# Tuning a minibinder against an ASCH domain-containing protein

Target, an ASCH domain-containing protein: MITASSSLSAFWEARRDESPELPEAVPEAWAFGATPEHADGLLDLVLRGVKDGTASSMWDYEATGDPLPRVGDLSVILDGLGEPCAVIETTDLRVVPFDQVGEEHARAEGEGDRTLAHWRAVQERYWREHSENPRGYEPDMPVLCERFRLLWPGAPAVG

Starting binder: MSKLEEFLNGLEPEEREAFFKSKDFLDEAIEKGDKELAEYILRSLIWAINAYTASKKEKQRRKYAKFIVFLLRTLQKIKAANQ

Structure prediction before any mutation:
Amino acid sequence: MITASSSLSAFWEARRDESPELPEAVPEAWAFGATPEHADGLLDLVLRGVKDGTASSMWDYEATGDPLPRVGDLSVILDGLGEPCAVIETTDLRVVPFDQVGEEHARAEGEGDRTLAHWRAVQERYWREHSENPRGYEPDMPVLCERFRLLWPGAPAVG
Amino acid sequence: MSKLEEFLNGLEPEEREAFFKSKDFLDEAIEKGDKELAEYILRSLIWAINAYTASKKEKQRRKYAKFIVFLLRTLQKIKAANQ
């Protein structure tokens, strides 16, 4: 899909047609997870209202030099085909040591049984395997815990 | 320049060659009836390339690039084992 950026521009223009208060600049586009199956699965959790949190390693930001997110930032979320499918808005950001991340954040991530134990196992494995910083995983690593709300598509069709 | 070409130009020459050899292997797998594996790998490559080209943050681009390299190396291992 070599024309993903033109698809993103058309997606955003359609969103602005429906909600003119949205900014003209196309938001950052990205996918949850590290595989197309994870991207589809995690996006589905967002669309169903189960997932409204995500986490990042502060050490990865240090390693890549990317700007930190800010409350109010918009993101376009890509599906397992790389197509834009949702718009989210960052509503809360906290940096906490990994071993102090609590059950509320784990539940907001929405994966598996939504327990803290599950979240810790998944995230430790992820950072041991995929961290951009050579420090990798440590139990006191600074985790950026992010909460967000789904802006588009609108509220689920629930009677 | 296409988004795929931009990505390939950012690879080392050996990595670029591996990509094209992996594509040839996918075509052979399809012809030989190993269709499910070939389709999964192709879909996964398309996803990663699309996500890479859509993303502006380096951490996201690195995530997708690592997956692409993993897929290409996996194909090379499978090809070697079949010969």

Every structure and outcome here is a computational prediction, and none comes from an assay.

## K57E, E58F and K66S

How would K57E, E58F and K66S change the binder's engagement with the target? They are predicted to weaken it. Loop residue 57 now puts a negative charge beside target E28 and D66, which probably repel it. In helix 4, F58 keeps the glutamate's contacts, but S66 gives up the salt bridge to target E132.

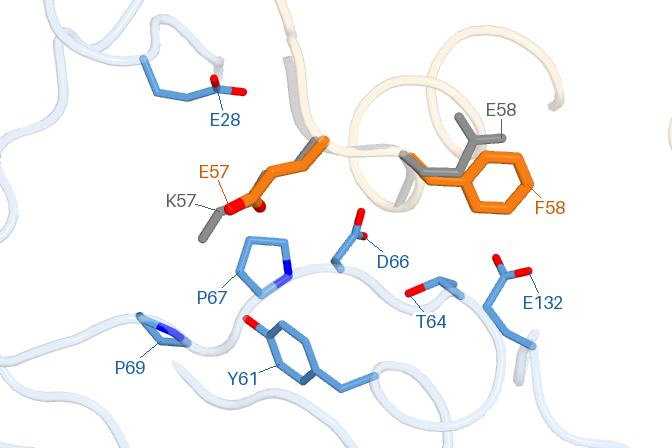
K57E and E58F near target E28, T64 and D66, with old side chains gray, new ones orange and target residues blue. Throughout, dashed lines are the polar contacts of just the one model drawn; only those that persist from model to model count as bonds in the text.

## L4E, K56T and E58K

Is a variant with L4E, K56T and E58K likely to gain or lose affinity? The model expects a loss. Position 4, in helix 1, makes no lasting target contact, and K58 preserves the old ones. T56 rests against target I2 but drops the hydrogen bonds to V26 and E28, perhaps loosening the binder's loop.

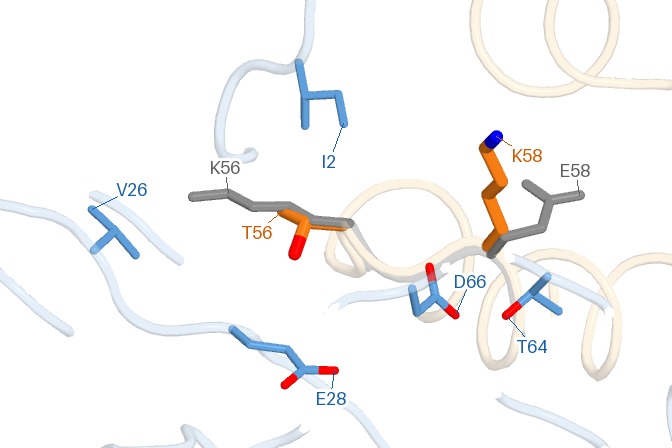
K56T and E58K with target I2, V26, E28, T64 and D66.

## S55T, K57R and E58K

Are S55T, K57R and E58K tolerated without loss of affinity? No, predicted affinity falls. T55 loses serine's hydrogen bond to the backbone of target A29, and R57 only grazes E28 and D66, where lysine lay against them. K58 keeps its contacts, so the loop mutations are the likelier cause.

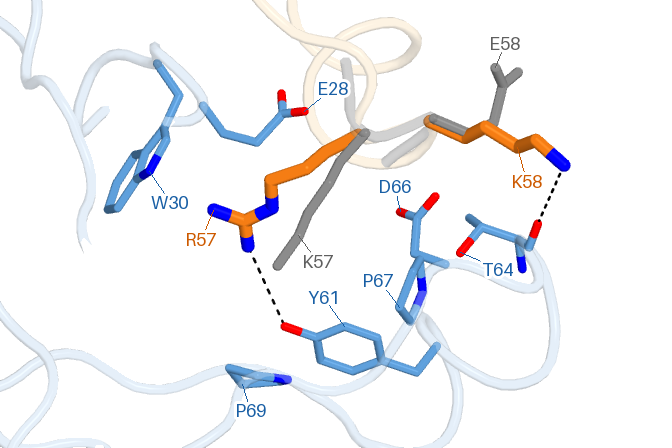
K57R and E58K with target E28, W30, T64 and D66.

## W47Y and Q60I

Do W47Y and Q60I push affinity up or down? Sharply down, by prediction, with no reliable binding pose. In the starting design, W47 of helix 3 nestles among target A31, A34, T35, P36, A39, G80 and L81 and hydrogen-bonds to the D79 backbone. Q60, in helix 4, lies against target W30. Disturbing either could be responsible.

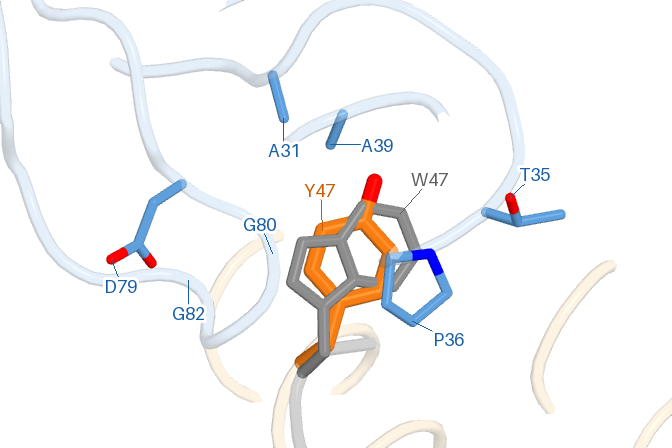
W47Y with target A31, T35, P36, D79 and G80.

## W47I and K57H

What would W47I and K57H do to engagement? It is predicted to weaken greatly, and again the model cannot place the binder with confidence. Branched isoleucine probably cannot cover the surface that tryptophan's flat ring does, while histidine largely removes a positive charge near target E28 and D66.

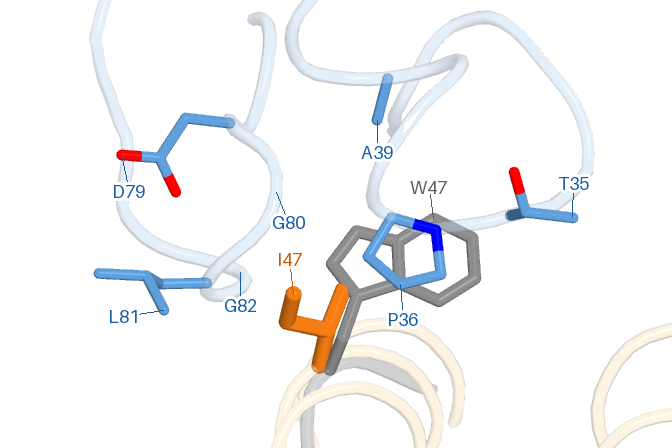
W47I, overlaid on the earlier design's pose, with target P36, D79, G80 and L81.

## K59R and Q60D

Should we expect K59R and Q60D to gain or lose affinity? The prediction is a loss. In helix 4, R59 adds hydrogen bonds to target S56 and Y61, but the short, charged D60 hardly reaches target W30. The binder's loop also loses bonds to A29 and E28, which may outweigh the additions.

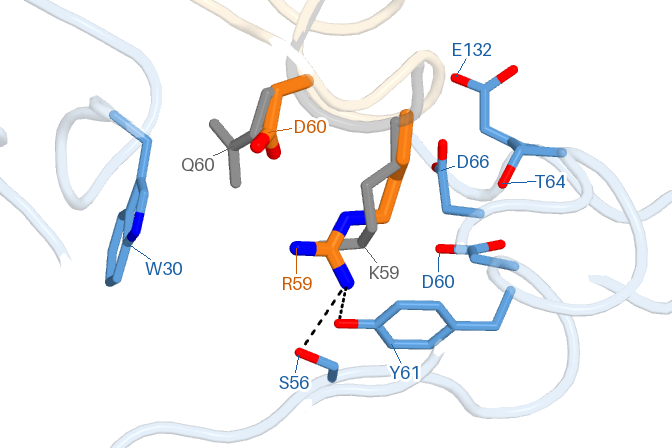
K59R and Q60D with target W30, S56, Y61 and D66.

## E58K, Q60Y and Q76E

Can the binder take E58K, Q60Y and Q76E without losing affinity? Yes, and predicted affinity even improves, making this variant the current lead. Y60 lies against target E28 as well as W30, plausibly because its ring offers more surface than glutamine. K58 keeps its contacts with target T64 and D66 while removing a negative charge from an acidic neighborhood. E76, farther along helix 4, makes no steady contact. No mutation can be credited alone.

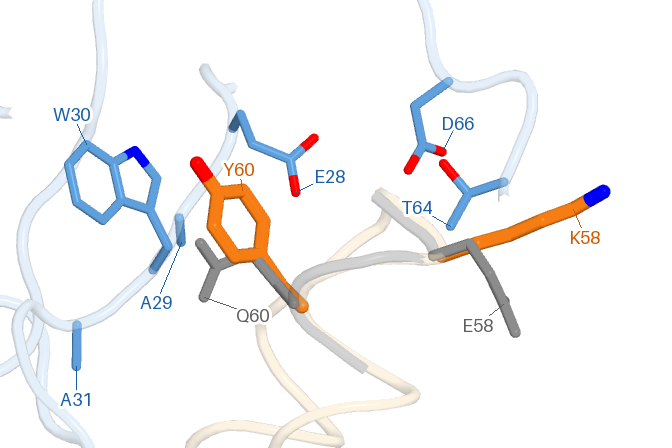
E58K and Q60Y with target E28, W30, T64 and D66.

## N50F and K57R

Which way do N50F and K57R move affinity? Far down in the model, relative to the new lead. N50, in helix 3, hydrogen-bonds to the backbone of target L81, which phenylalanine's side chain cannot do. R57 holds on to target E28 but loses D66 and the bond to P67.

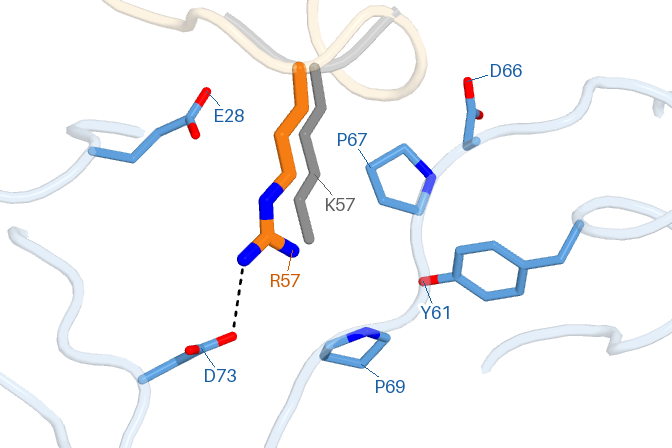
K57R with target E28, D66 and P67.

## N50E and K59E

How would engagement respond to N50E and K59E? It is predicted to weaken severely, leaving no trustworthy pose. Glutamate cannot donate a hydrogen bond as asparagine does. At position 59, it also replaces a lysine near target Y61 and D66, where a negative charge is probably unwelcome.

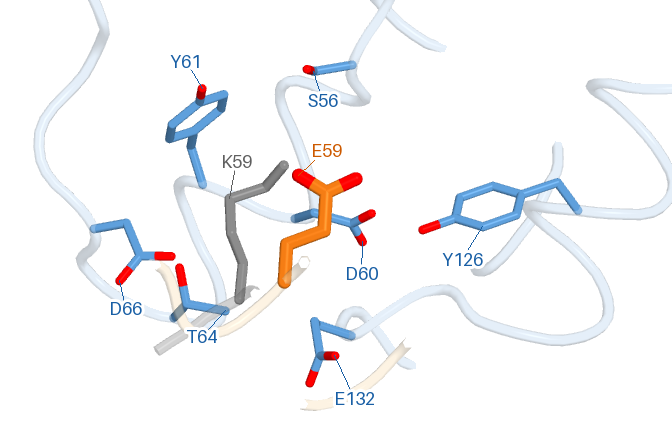
K59E with target D60, Y61, D66 and E132.

## S44Q, Y60E and K66D

Is affinity likely to rise or fall with S44Q, Y60E and K66D? It is expected to fall steeply. Q44, in helix 3, gains a hydrogen bond to target E37. However, E60 keeps only the contact with target W30, and aspartate at binder position 66 forfeits the salt bridge to E132. Added acid again seems ill suited to this surface.

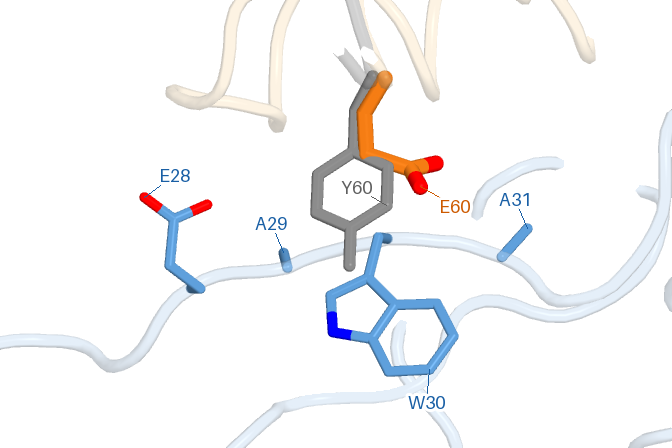
Y60E with target E28, A29, W30 and A31.

## N50W and Y60R

Does affinity survive N50W and Y60R intact? No, the model predicts a loss. R60 forms a salt bridge with target E28 and still meets W30, but bulky W50 merely brushes L81 and G82, without asparagine's hydrogen bond. The new charge pair apparently cannot compensate.

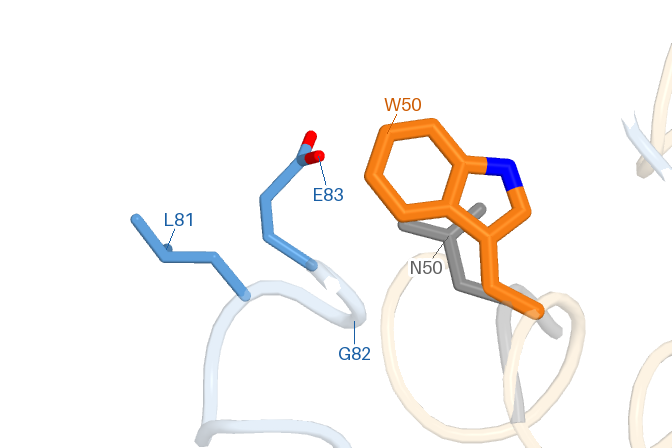
N50W with target L81, G82 and E83.

## K56E, R62Y and K63V

Would K56E, R62Y and K63V send affinity up or down? Down, as computed. E56 brings a like charge close to target E28 and loses the bond to V26. In helix 4, Y62 still touches target T64 and E132 but cannot form arginine's salt bridge. V63 contacts target A34, giving up lysine's hydrogen bonds to the A31 and G33 backbone.

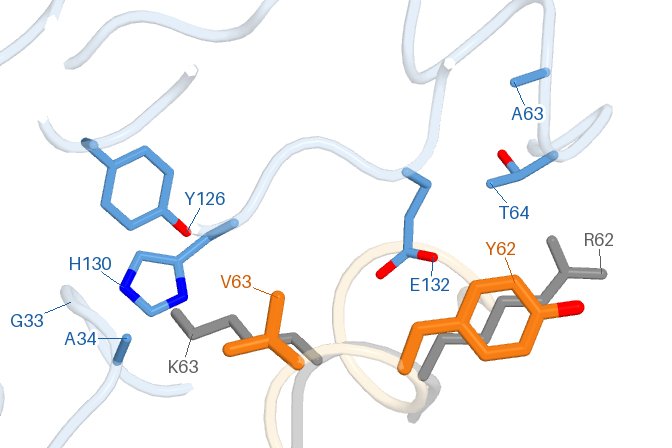
K63V and R62Y with target G33, A34, T64 and E132.

## N50S and Y60A

How would N50S and Y60A alter engagement? They are predicted to weaken it greatly. Serine is polar but seems too short to keep the bond to target L81, and alanine loses tyrosine's contacts with E28 and W30. Binder K57 also loses its bonds to target E28 and P67.

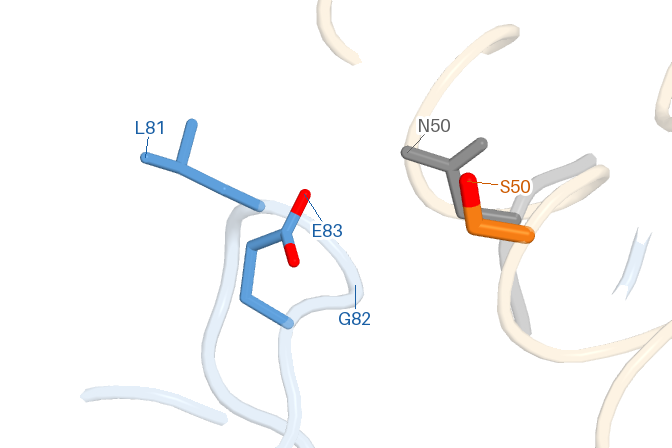
N50S with target L81, G82 and E83.

## T53F, A54Y and K63S

Do T53F, A54Y and K63S promise a gain or a loss? A predicted loss. At the end of helix 3, F53 finds no steady partner, while Y54 extends alanine's contact with target L78 to L8, A29 and P84. S63 loses the bonds to target A31 and G33, which may cost more than the extra packing returns.

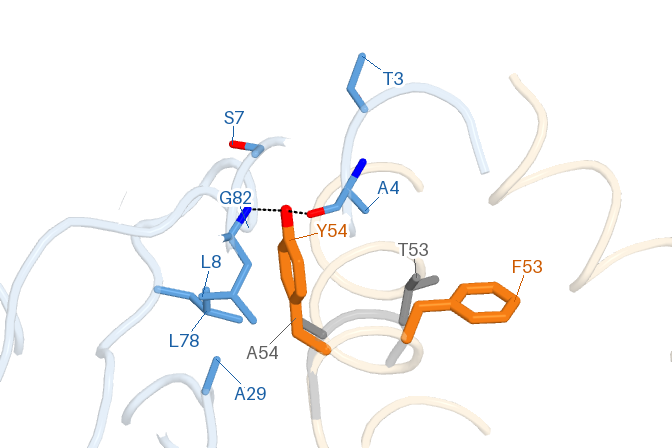
A54Y and T53F with target L8, A29 and L78.

## F7L and I68L

Are F7L and I68L tolerated? Yes, and predicted affinity improves greatly, so this variant becomes the current lead. Neither position, in helices 1 and 4 respectively, has a steady target contact before or after. Elsewhere, binder R43 regains target L81 and K57 settles against P67, while other contacts lapse. These shifts do not clearly explain the gain; better packing within the binder is one possibility.

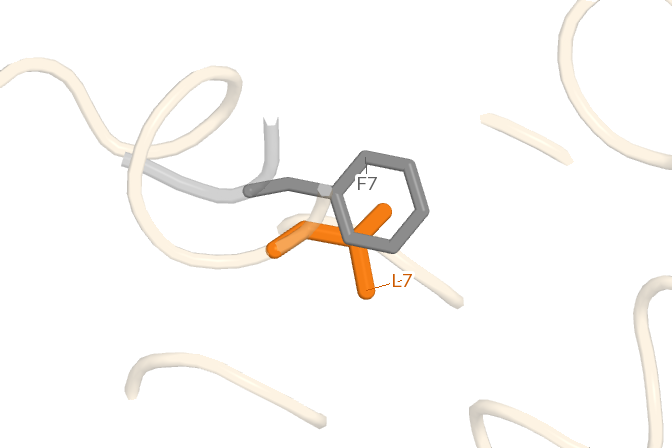
F7L, with no target residue near enough to be drawn.

## W47F and R62K

Do W47F and R62K raise or lower affinity? Neither, it seems: the prediction is about level, and the current lead stays. F47 retains target A31, T35, P36, G80 and L81, though not A34, A39 or the D79 bond. K62 touches target E132 without a salt bridge. A nonpolar aromatic ring may therefore suffice at position 47.

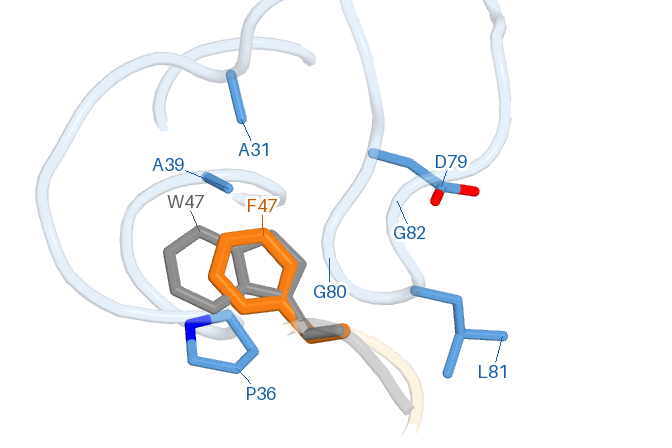
W47F with target A31, P36, D79, G80 and L81.

## What this target wants from a binder

The best design overall carries F7L, E58K, Q60Y, I68L and Q76E, and is predicted to bind far better than the start.

Final binder: MSKLEELLNGLEPEEREAFFKSKDFLDEAIEKGDKELAEYILRSLIWAINAYTASKKKKYRRKYAKFLVFLLRTLEKIKAANQ

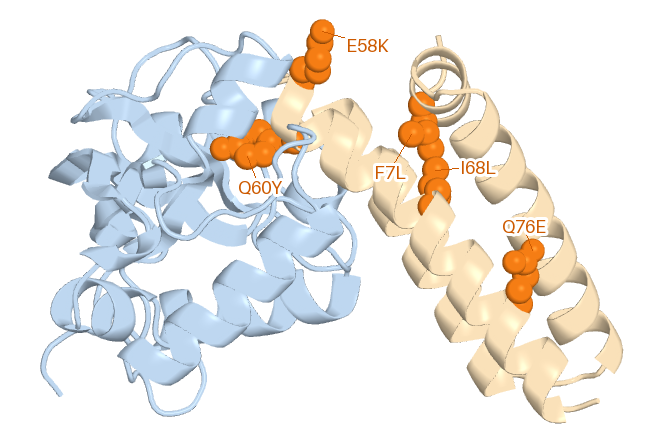
The final complex, with the target pale blue, the binder pale orange and side chains that differ from the start as orange spheres.

The predictions favor tryptophan or phenylalanine at binder position 47, against target P36, G80 and L81, and asparagine at 50 to bond with the L81 backbone. Tyrosine suits position 60, against target E28 and W30. Serine at 55 and lysine at 63 reach the target backbone at A29, A31 and G33. Lysines at 56 to 59 suit the acidic stretch around target E28 and D66, while binder R62 and K66 pair with E132. Away from the interface, leucines at 7 and 68 are favored together.

The predictions argue against acids at binder positions 56, 57, 59, 60 and 66, against replacing N50 or K63, and against tyrosine or isoleucine at 47. Because every variant combines mutations, these preferences remain inferences.